Engineer: The target is an anti-sigma factor antagonist from an unclassified member of the Syntrophobacteraceae, and the sequence may cover only one of its domains. Target sequence: MKINELKNDNVVILELEGRLDSSSLSDIESRLPGLIASGEQNILLDFSRLDYINSAGLRVLILAGKQLRKTGGRIVLCSMQEYIKEVFDISGFSNFFKILGSQSEALEAFR
The starting binder is a 66-residue minibinder. Starting sequence: MTLKEEAEMLYNEVYREARKNPKVNEQLFEAIELHKELLDEDDDEELKERIEALKDFLASIKKMSQ

Predicted starting complex, target first:
Amino acid sequence: MKINELKNDNVVILELEGRLDSSSLSDIESRLPGLIASGEQNILLDFSRLDYINSAGLRVLILAGKQLRKTGGRIVLCSMQEYIKEVFDISGFSNFFKILGSQSEALEAFR
Amino acid sequence: MTLKEEAEMLYNEVYREARKNPKVNEQLFEAIELHKELLDEDDDEELKERIEALKDFLASIKKMSQ
């Protein structure tokens, strides 16, 4: 899995490419909590190039959201392909996150 | 009934319905186990969110069996 990190104003953007599963979590598992611990409060994950997610990937995102809520921060997800969104919907995890159609819509949510 | 007891009751119902439904695959069973893991929570607002997520999952499983 590949992560492209950008910053727009006070929002850190992580553009994810590939798979979020047990074999590919090491980068995001260290990077996401590290960003939060360093004081970042506004994190946007872009799913436009993500092809797969399983429960191990979902766990990482859920724990990051919980960590952010402790400091008044938030995590927003965007640009999911429909089959990725279905995983969240069917498994009941869609309500854990704000999920928007595009990066530009998601950036407006932080304003 | 406590929020933790309600969440556990819903988890058990999700598990029972999933076992009956041949359309529930390995990925969805992994999601069920994640729900179980997330019940180890002391914050009432987090538990309310977990309860709503379990209700949504249960509804999804029941739709799949029709």
Structures and binding effects alike are computed, by scoring interfaces that a model generated, and nothing here is measured. The first candidate carries p.Arg50Ala, on the binder's helix 3. Up, down, or flat: what happens to predicted binding?

Analyst: Up, in the predictions. In the starting design, binder Arg50 lies against target Phe96 but also sits close to target Arg69, another positive charge. Ala50 only grazes Phe96, so contact is lost at this position. Removing the like charge is a plausible reason for the gain. Elsewhere, the backbone of binder Ala31 picks up a hydrogen bond to target Ser55. This candidate becomes the best design so far.

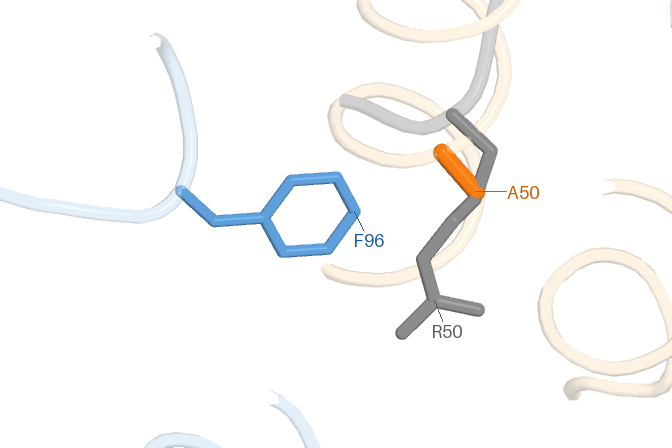
Close-up of p.Arg50Ala, with the old side chain in gray, the new one in orange and target residue Phe96 in blue. Dashes in these pictures mark polar contacts in a single prediction; a bond that most other predictions lack is treated as absent in the text.

Engineer: The next candidate builds on that one with p.Ala31Phe + p.Glu49Val, one mutation on helix 2 and one on helix 3. Relative to the best design so far, is it a tighter or a looser binder?

Analyst: Tighter, as predicted. Ala31 offered the target only its backbone hydrogen bond to Ser55. Phe31 instead lays a large nonpolar side chain on target Ser55, Leu58, Ser91 and Phe93. At position 49, Glu had a salt bridge with target Arg69 and rested on Phe96; Val49 gives up the salt bridge and covers target Asn95 and Phe96. Added nonpolar contact probably outweighs the lost charge pair, but the two mutations came together, so neither can be credited alone. The pair is carried forward.

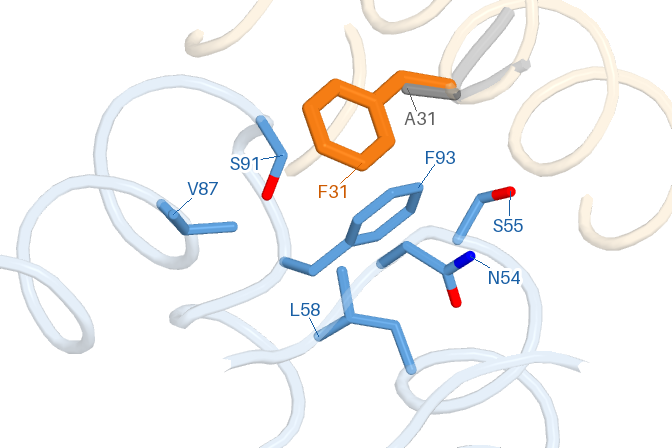
Close-up of p.Ala31Phe, with target residues Asn54, Ser55, Leu58, Val87, Ser91 and Phe93.

Engineer: Now p.Ala53Phe + p.Phe57Leu, both on helix 3. Does this strengthen or weaken the complex with the target?

Analyst: It weakens it, by a large predicted margin. Phe53 still meets the same target residues as Ala53 did, Asn95 and Phe96. Leu57 makes only light contact with target Ile90, Ser91 and Gly92, where Phe57 sat firmly on Ser91. The wider change is on helix 2: binder Phe31 loses target Phe93, and binder Leu38 loses Ile62 and Phe93. The bulk of Phe53 may be disturbing the fit, though the pair can't be separated here. The best design so far stays in place.

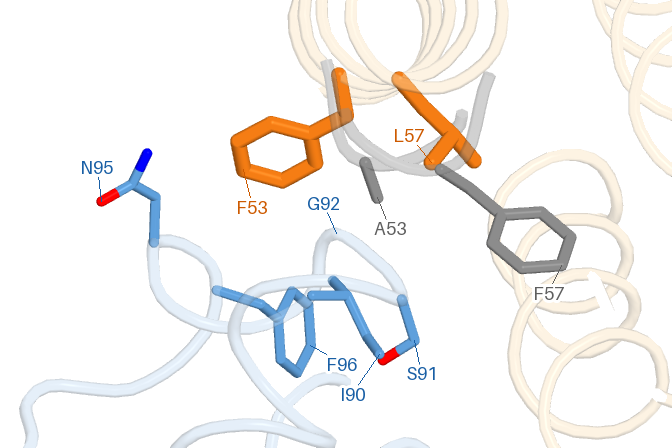
Close-up of p.Ala53Phe + p.Phe57Leu, with target residues Ile90, Ser91, Gly92, Asn95 and Phe96.

Engineer: The next candidate has four mutations: p.Leu28Asn + p.Glu30Leu + p.Phe31Tyr on helix 2, and p.Ala53Asn on helix 3. Would you expect them to destabilise the binder–target complex?

Analyst: Yes, and severely, according to the predictions. Asn28 loses the slight touch Leu28 had on target Ile90. Leu30 can't keep the hydrogen bond that Glu30 made to target Ser55. Tyr31 holds on to Ser55, Leu58 and Ser91 but no longer reaches Phe93, and Asn53 trades Asn95 and Phe96 for Phe93. Putting polar groups at largely nonpolar contact points is a likely part of the problem, but four mutations at once hide which one matters. The candidate is set aside.

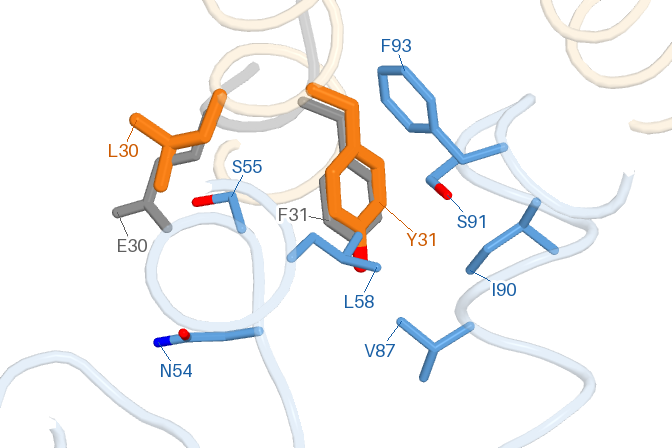
Close-up of p.Phe31Tyr and p.Glu30Leu, with target residues Asn54, Ser55, Leu58, Val87, Ile90, Ser91 and Phe93.

Engineer: A single mutation next: p.Leu47Arg, on helix 3. What is your best estimate: does it strengthen, weaken or preserve binding?

Analyst: It preserves it, by this computed estimate. Neither Leu47 nor Arg47 has a steady contact with the target, which probably explains the small effect. Some neighbours do shift: binder Asp42 takes over the salt bridge with target Lys66 from binder Glu41, while Leu38 loses Phe93 and Phe96. The best design so far keeps Leu47.

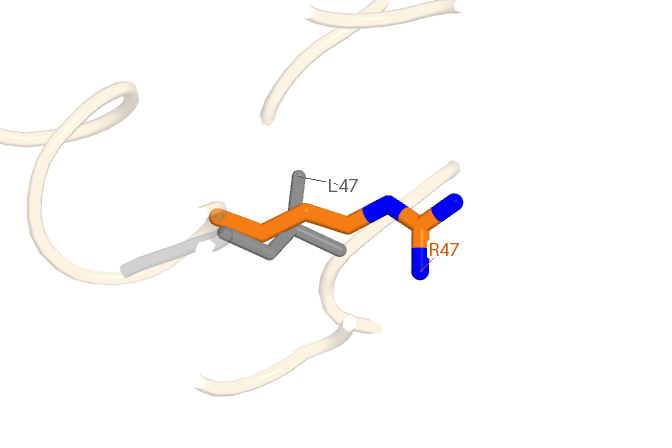
Close-up of p.Leu47Arg, with no target residue close enough to be drawn.

Engineer: Then p.His35Tyr, on helix 2. Up, down, or flat?

Analyst: Flat, in the predictions. His35 hydrogen-bonds to the backbone of target Ser91 and rests on Phe93. Tyr35 keeps both and adds target Phe96. An aromatic side chain that can still hydrogen-bond plausibly serves as well as the histidine. Against the extra contact, binder Leu38 loses Phe93. With no clear advantage, the mutation is not carried forward.

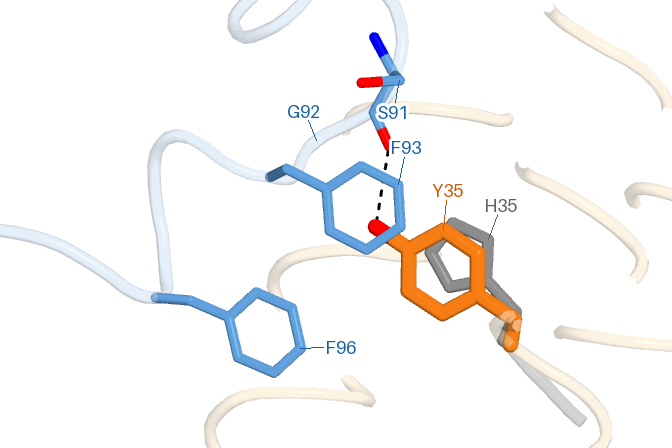
Close-up of p.His35Tyr, with target residues Ser91, Gly92, Phe93 and Phe96.

Engineer: Next, p.Glu41Lys + p.Glu52Ala, on helices 2 and 3. Is this a tighter or a looser binder than the best design so far?

Analyst: Neither; predicted affinity matches the reference. Glu41 has a salt bridge with target Lys66, and Lys41, with the same charge as Lys66, has no steady contact. Position 52 only grazes target Asn95 with either residue. That one lost salt bridge goes with no predicted penalty suggests it contributes little, perhaps because it is exposed to water. The best design so far is unchanged.

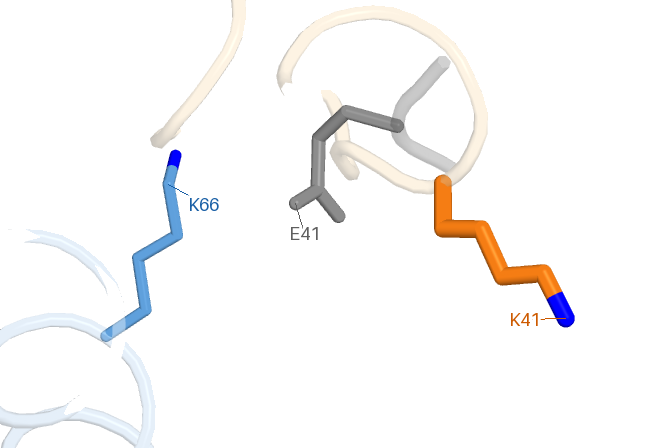
Close-up of p.Glu41Lys, with target residue Lys66.

Engineer: Position 41 comes up again, paired with position 35: p.His35Glu + p.Glu41Ala. Does this strengthen or weaken the complex?

Analyst: It weakens it greatly, as predicted. The model no longer settles on a reliable arrangement, so the new contacts can't be read. What is at stake is His35's hydrogen bond to the backbone of target Ser91, its contact with Phe93, and Glu41's salt bridge with Lys66. A charged side chain beside Phe93 is a plausible culprit, particularly as Lys41 was tolerated in the previous candidate, but this pair alone doesn't prove it. It goes no further.

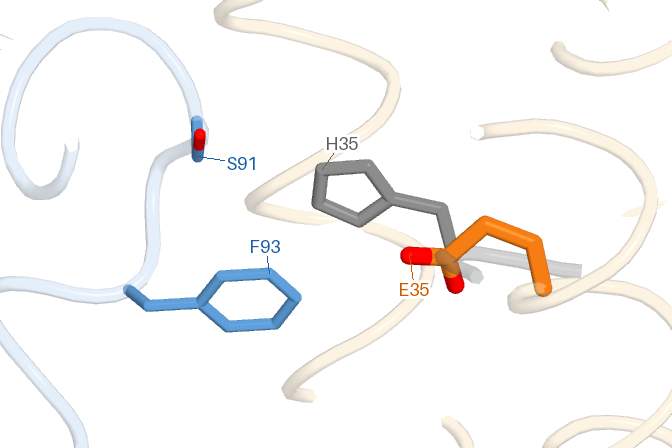
Close-up of p.His35Glu, with target residues Ser91 and Phe93.

Engineer: Four mutations now: p.Glu41Trp + p.Val49Ile + p.Ala53Gln + p.Phe57Leu. Would you expect them to destabilise the complex?

Analyst: Yes, heavily, in the predictions. Trp41 finds no steady partner on the target. Ile49 leaves Asn95 and Phe96 for Arg69, and Gln53 only skims Gly92, Phe93 and Phe96. Leu57 still sits on target Ser91 and adds Gly92. Binder Ser60 also loses its hydrogen bond to the backbone of Ile90, and Phe31 loses Phe93. Larger side chains may have shifted the helices, but no single mutation can be blamed. The best design so far stands.

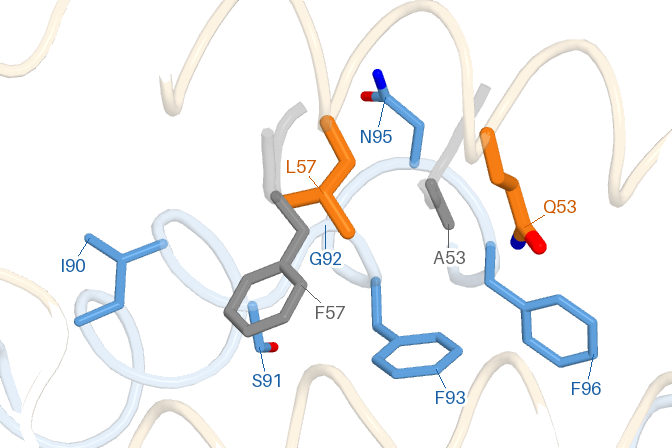
Close-up of p.Ala53Gln + p.Phe57Leu, with target residues Ile90, Ser91, Gly92, Phe93, Asn95 and Phe96.

Engineer: Position 57 on its own, then: p.Phe57Ile. Does it strengthen, weaken or preserve binding?

Analyst: It preserves it, by this computed estimate. Phe57 and Ile57 both pack against target Ser91, so a nonpolar side chain without a ring appears to be enough. Binder Phe31 gains Asn54 and Val87 on the target, while binder Ala53 loses Asn95. The best design so far keeps Phe57.

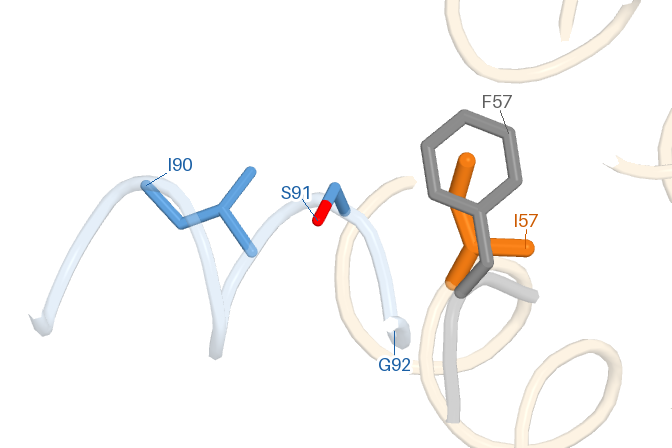
Close-up of p.Phe57Ile, with target residues Ile90, Ser91 and Gly92.

Engineer: What about p.Glu46Met + p.Phe57Trp, both on helix 3? Up, down, or flat?

Analyst: Down, as predicted. Glu46 touches target Lys66 and has a salt bridge with Arg69; Met46 lies on Arg69 and Phe96 without any charge pairing. Trp57 stays on Ser91 and adds a hydrogen bond to its backbone, yet binder His35 loses its own bond to that same backbone, and Phe31 loses Phe93. The larger Trp57 may be displacing its neighbours, but the two mutations are not separated. This candidate is dropped.

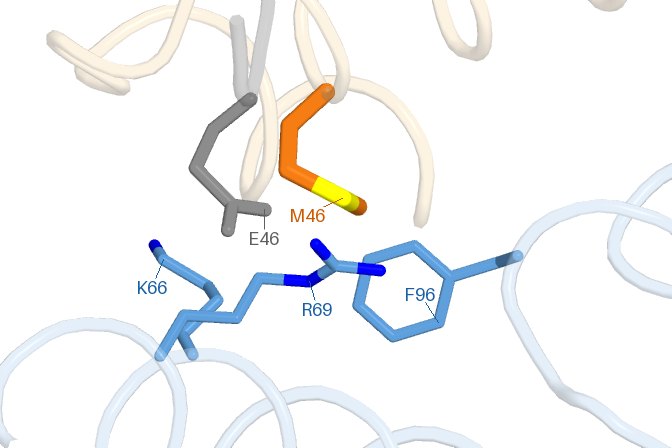
Close-up of p.Glu46Met, with target residues Lys66, Arg69 and Phe96.

Engineer: The next one combines p.His35Tyr + p.Asp42Phe + p.Glu52Val + p.Ala53Gly. Position 42 is in the loop between helices 2 and 3. Tighter or looser than the best design so far?

Analyst: Tighter, in the predictions. Tyr35 again bonds to the backbone of target Ser91 and covers Phe93 and Phe96. Asp42 had no steady contact, whereas Phe42 packs against target Ile62 and Phe96. Val52 still only grazes Asn95, and Gly53 touches Ser91, Gly92 and Asn95 lightly. Since p.His35Tyr alone was flat, the new nonpolar contact from Phe42 is a reasonable suspect, but the group doesn't isolate it. All four mutations are carried forward.

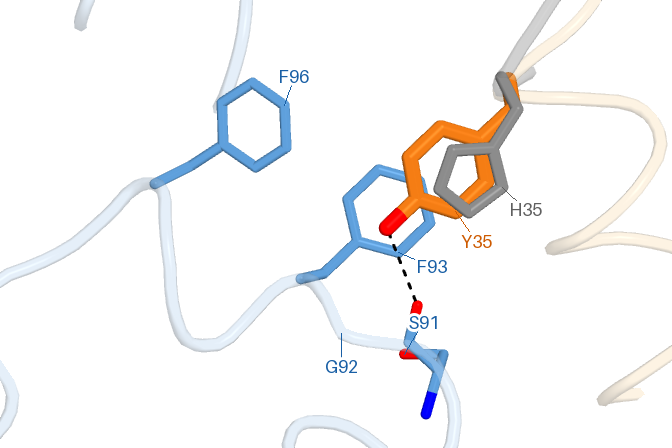
Close-up of p.His35Tyr, with target residues Ser91, Gly92, Phe93 and Phe96.

Engineer: On that new background, p.Glu46Arg. Does it strengthen or weaken the complex?

Analyst: It does neither, as predicted. Glu46 has salt bridges with target Lys66 and Arg69. Arg46 loses both and sits close to Arg69 with a like charge. The contacts don't explain why this costs nothing, and they caution against reading too much into charge at this edge. Glu46 stays.

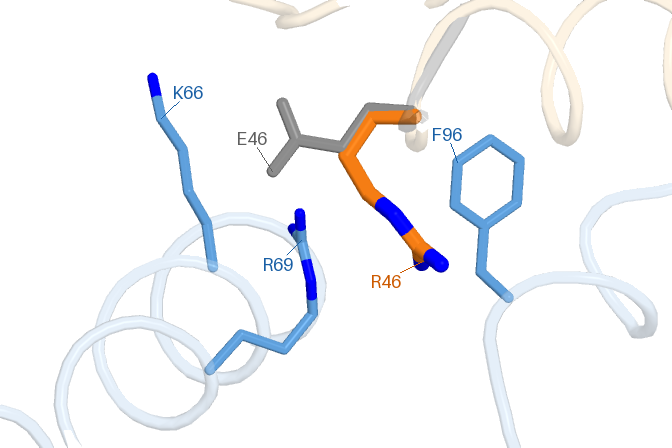
Close-up of p.Glu46Arg, with target residues Lys66, Arg69 and Phe96.

Engineer: Now p.Leu34Val + p.Glu46Asn + p.Val49Trp + p.Val52Tyr. Would you expect this to destabilise the complex?

Analyst: Yes, it is predicted to be weaker. Val34 keeps all of Leu34's partners: target Ser55, Leu58, Arg59 and Phe93. Asn46 swaps salt bridges for a hydrogen bond to Arg69, Trp49 adds Arg69 to Asn95 and Phe96, and Tyr52 still barely meets Asn95. The losses lie elsewhere: binder Phe42 leaves Ile62, Glu41 loses its salt bridge with Arg59, and Ser60 loses the backbone of Ile90. Crowding by the larger side chains could be responsible, though the mutations can't be told apart. The best design so far remains.

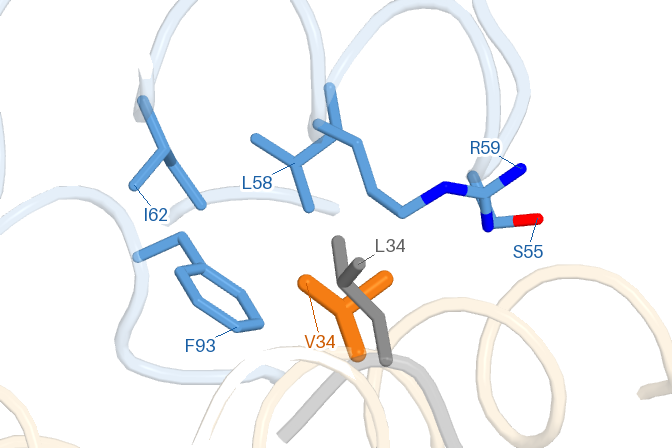
Close-up of p.Leu34Val, with target residues Ser55, Leu58, Arg59, Ile62 and Phe93.

Engineer: Then p.Gln27Met + p.Glu30Asp + p.Glu37Asp + p.Phe42Tyr. Does this strengthen, weaken or preserve binding?

Analyst: It weakens it, by this computed estimate. Met27 still covers target Tyr52 and Val87 but can't make Gln27's hydrogen bond to the backbone of Ile53. Asp30 touches only Ser55, losing Asn54. Asp37, one carbon shorter than Glu, loses the salt bridge with Arg59, and Tyr42 keeps Phe96 but not Ile62. Lost polar pairing probably contributes, in shares that can't be assigned. The candidate is not kept.

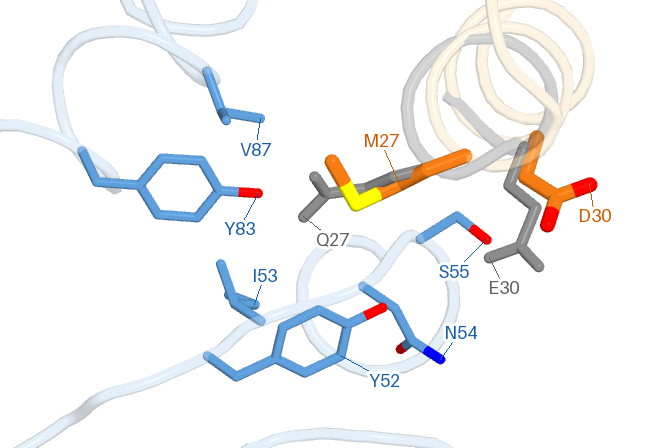
Close-up of p.Gln27Met and p.Glu30Asp, with target residues Tyr52, Ile53, Asn54, Ser55, Tyr83 and Val87.

Engineer: And p.Glu46Asp + p.Val52Ile, both on helix 3: up, down, or flat?

Analyst: Flat, in the predictions. Asp46 keeps the salt bridges with target Lys66 and Arg69, and Ile52 grazes Asn95 just as Val52 did. Both swaps preserve the character of the side chain, which fits the lack of change. Nothing is carried forward.

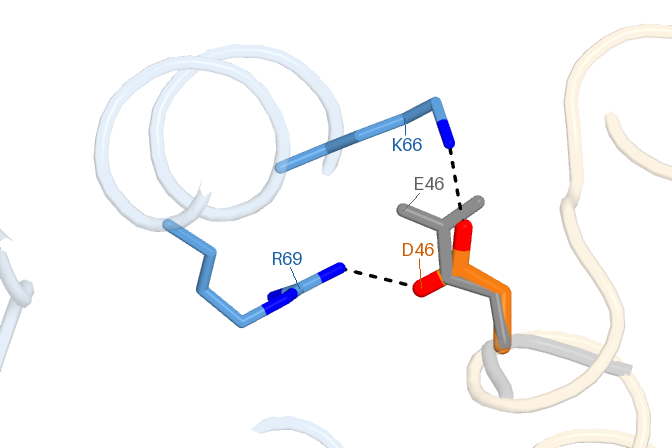
Close-up of p.Glu46Asp, with target residues Lys66 and Arg69.

Engineer: Which design ends up on top?

Analyst: The candidate that brought in Tyr35, Phe42, Val52 and Gly53, on top of Ala50, Phe31 and Val49. It is predicted to bind far better than the starting design.
Final sequence: MTLKEEAEMLYNEVYREARKNPKVNEQLFEFIELYKELLDEFDDEELKVAIVGLKDFLASIKKMSQ

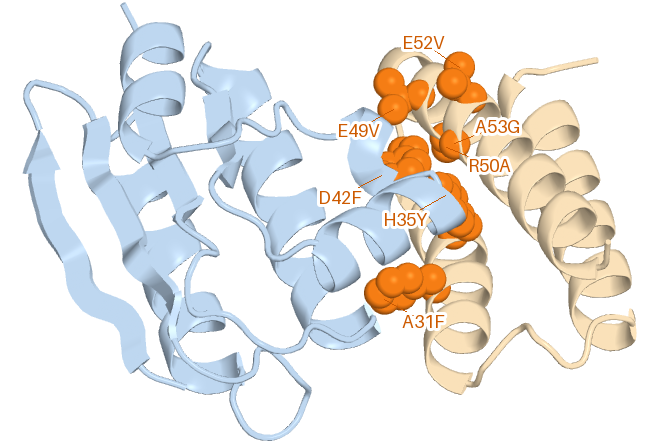
The whole final complex, with the target in pale blue, the binder in pale orange and the side chains that differ from the start as orange spheres.

Engineer: So what does this target want from a binder?

Analyst: The predictions favor a nonpolar face with a few well-placed polar groups. On helix 2, Phe31, Leu34 and Leu38 cover a patch that includes target Leu58, Ile62 and Phe93. Phe42 in the loop and Val49 on helix 3 extend the cover around Phe96. Position 35 suits an aromatic side chain that also hydrogen-bonds to the backbone of Ser91: His and Tyr score alike, while Glu appears only in a pair that fails badly.

Engineer: And the other positions?

Analyst: Gln27 and Glu37 offer a hydrogen bond to the Ile53 backbone and a salt bridge with Arg59. Both are worth keeping, though they were only changed together with others. Position 57 needs a nonpolar side chain, but not necessarily a ring. Position 53 seems best kept small, since Phe, Asn and Gln all occur in candidates that do much worse, always in company. At position 50, Ala is favored over Arg near Arg69. Charge at position 46 matters less than its salt bridges suggest, because Arg there is flat. Avoid charge facing Phe93, and be wary of extra bulk on helix 3.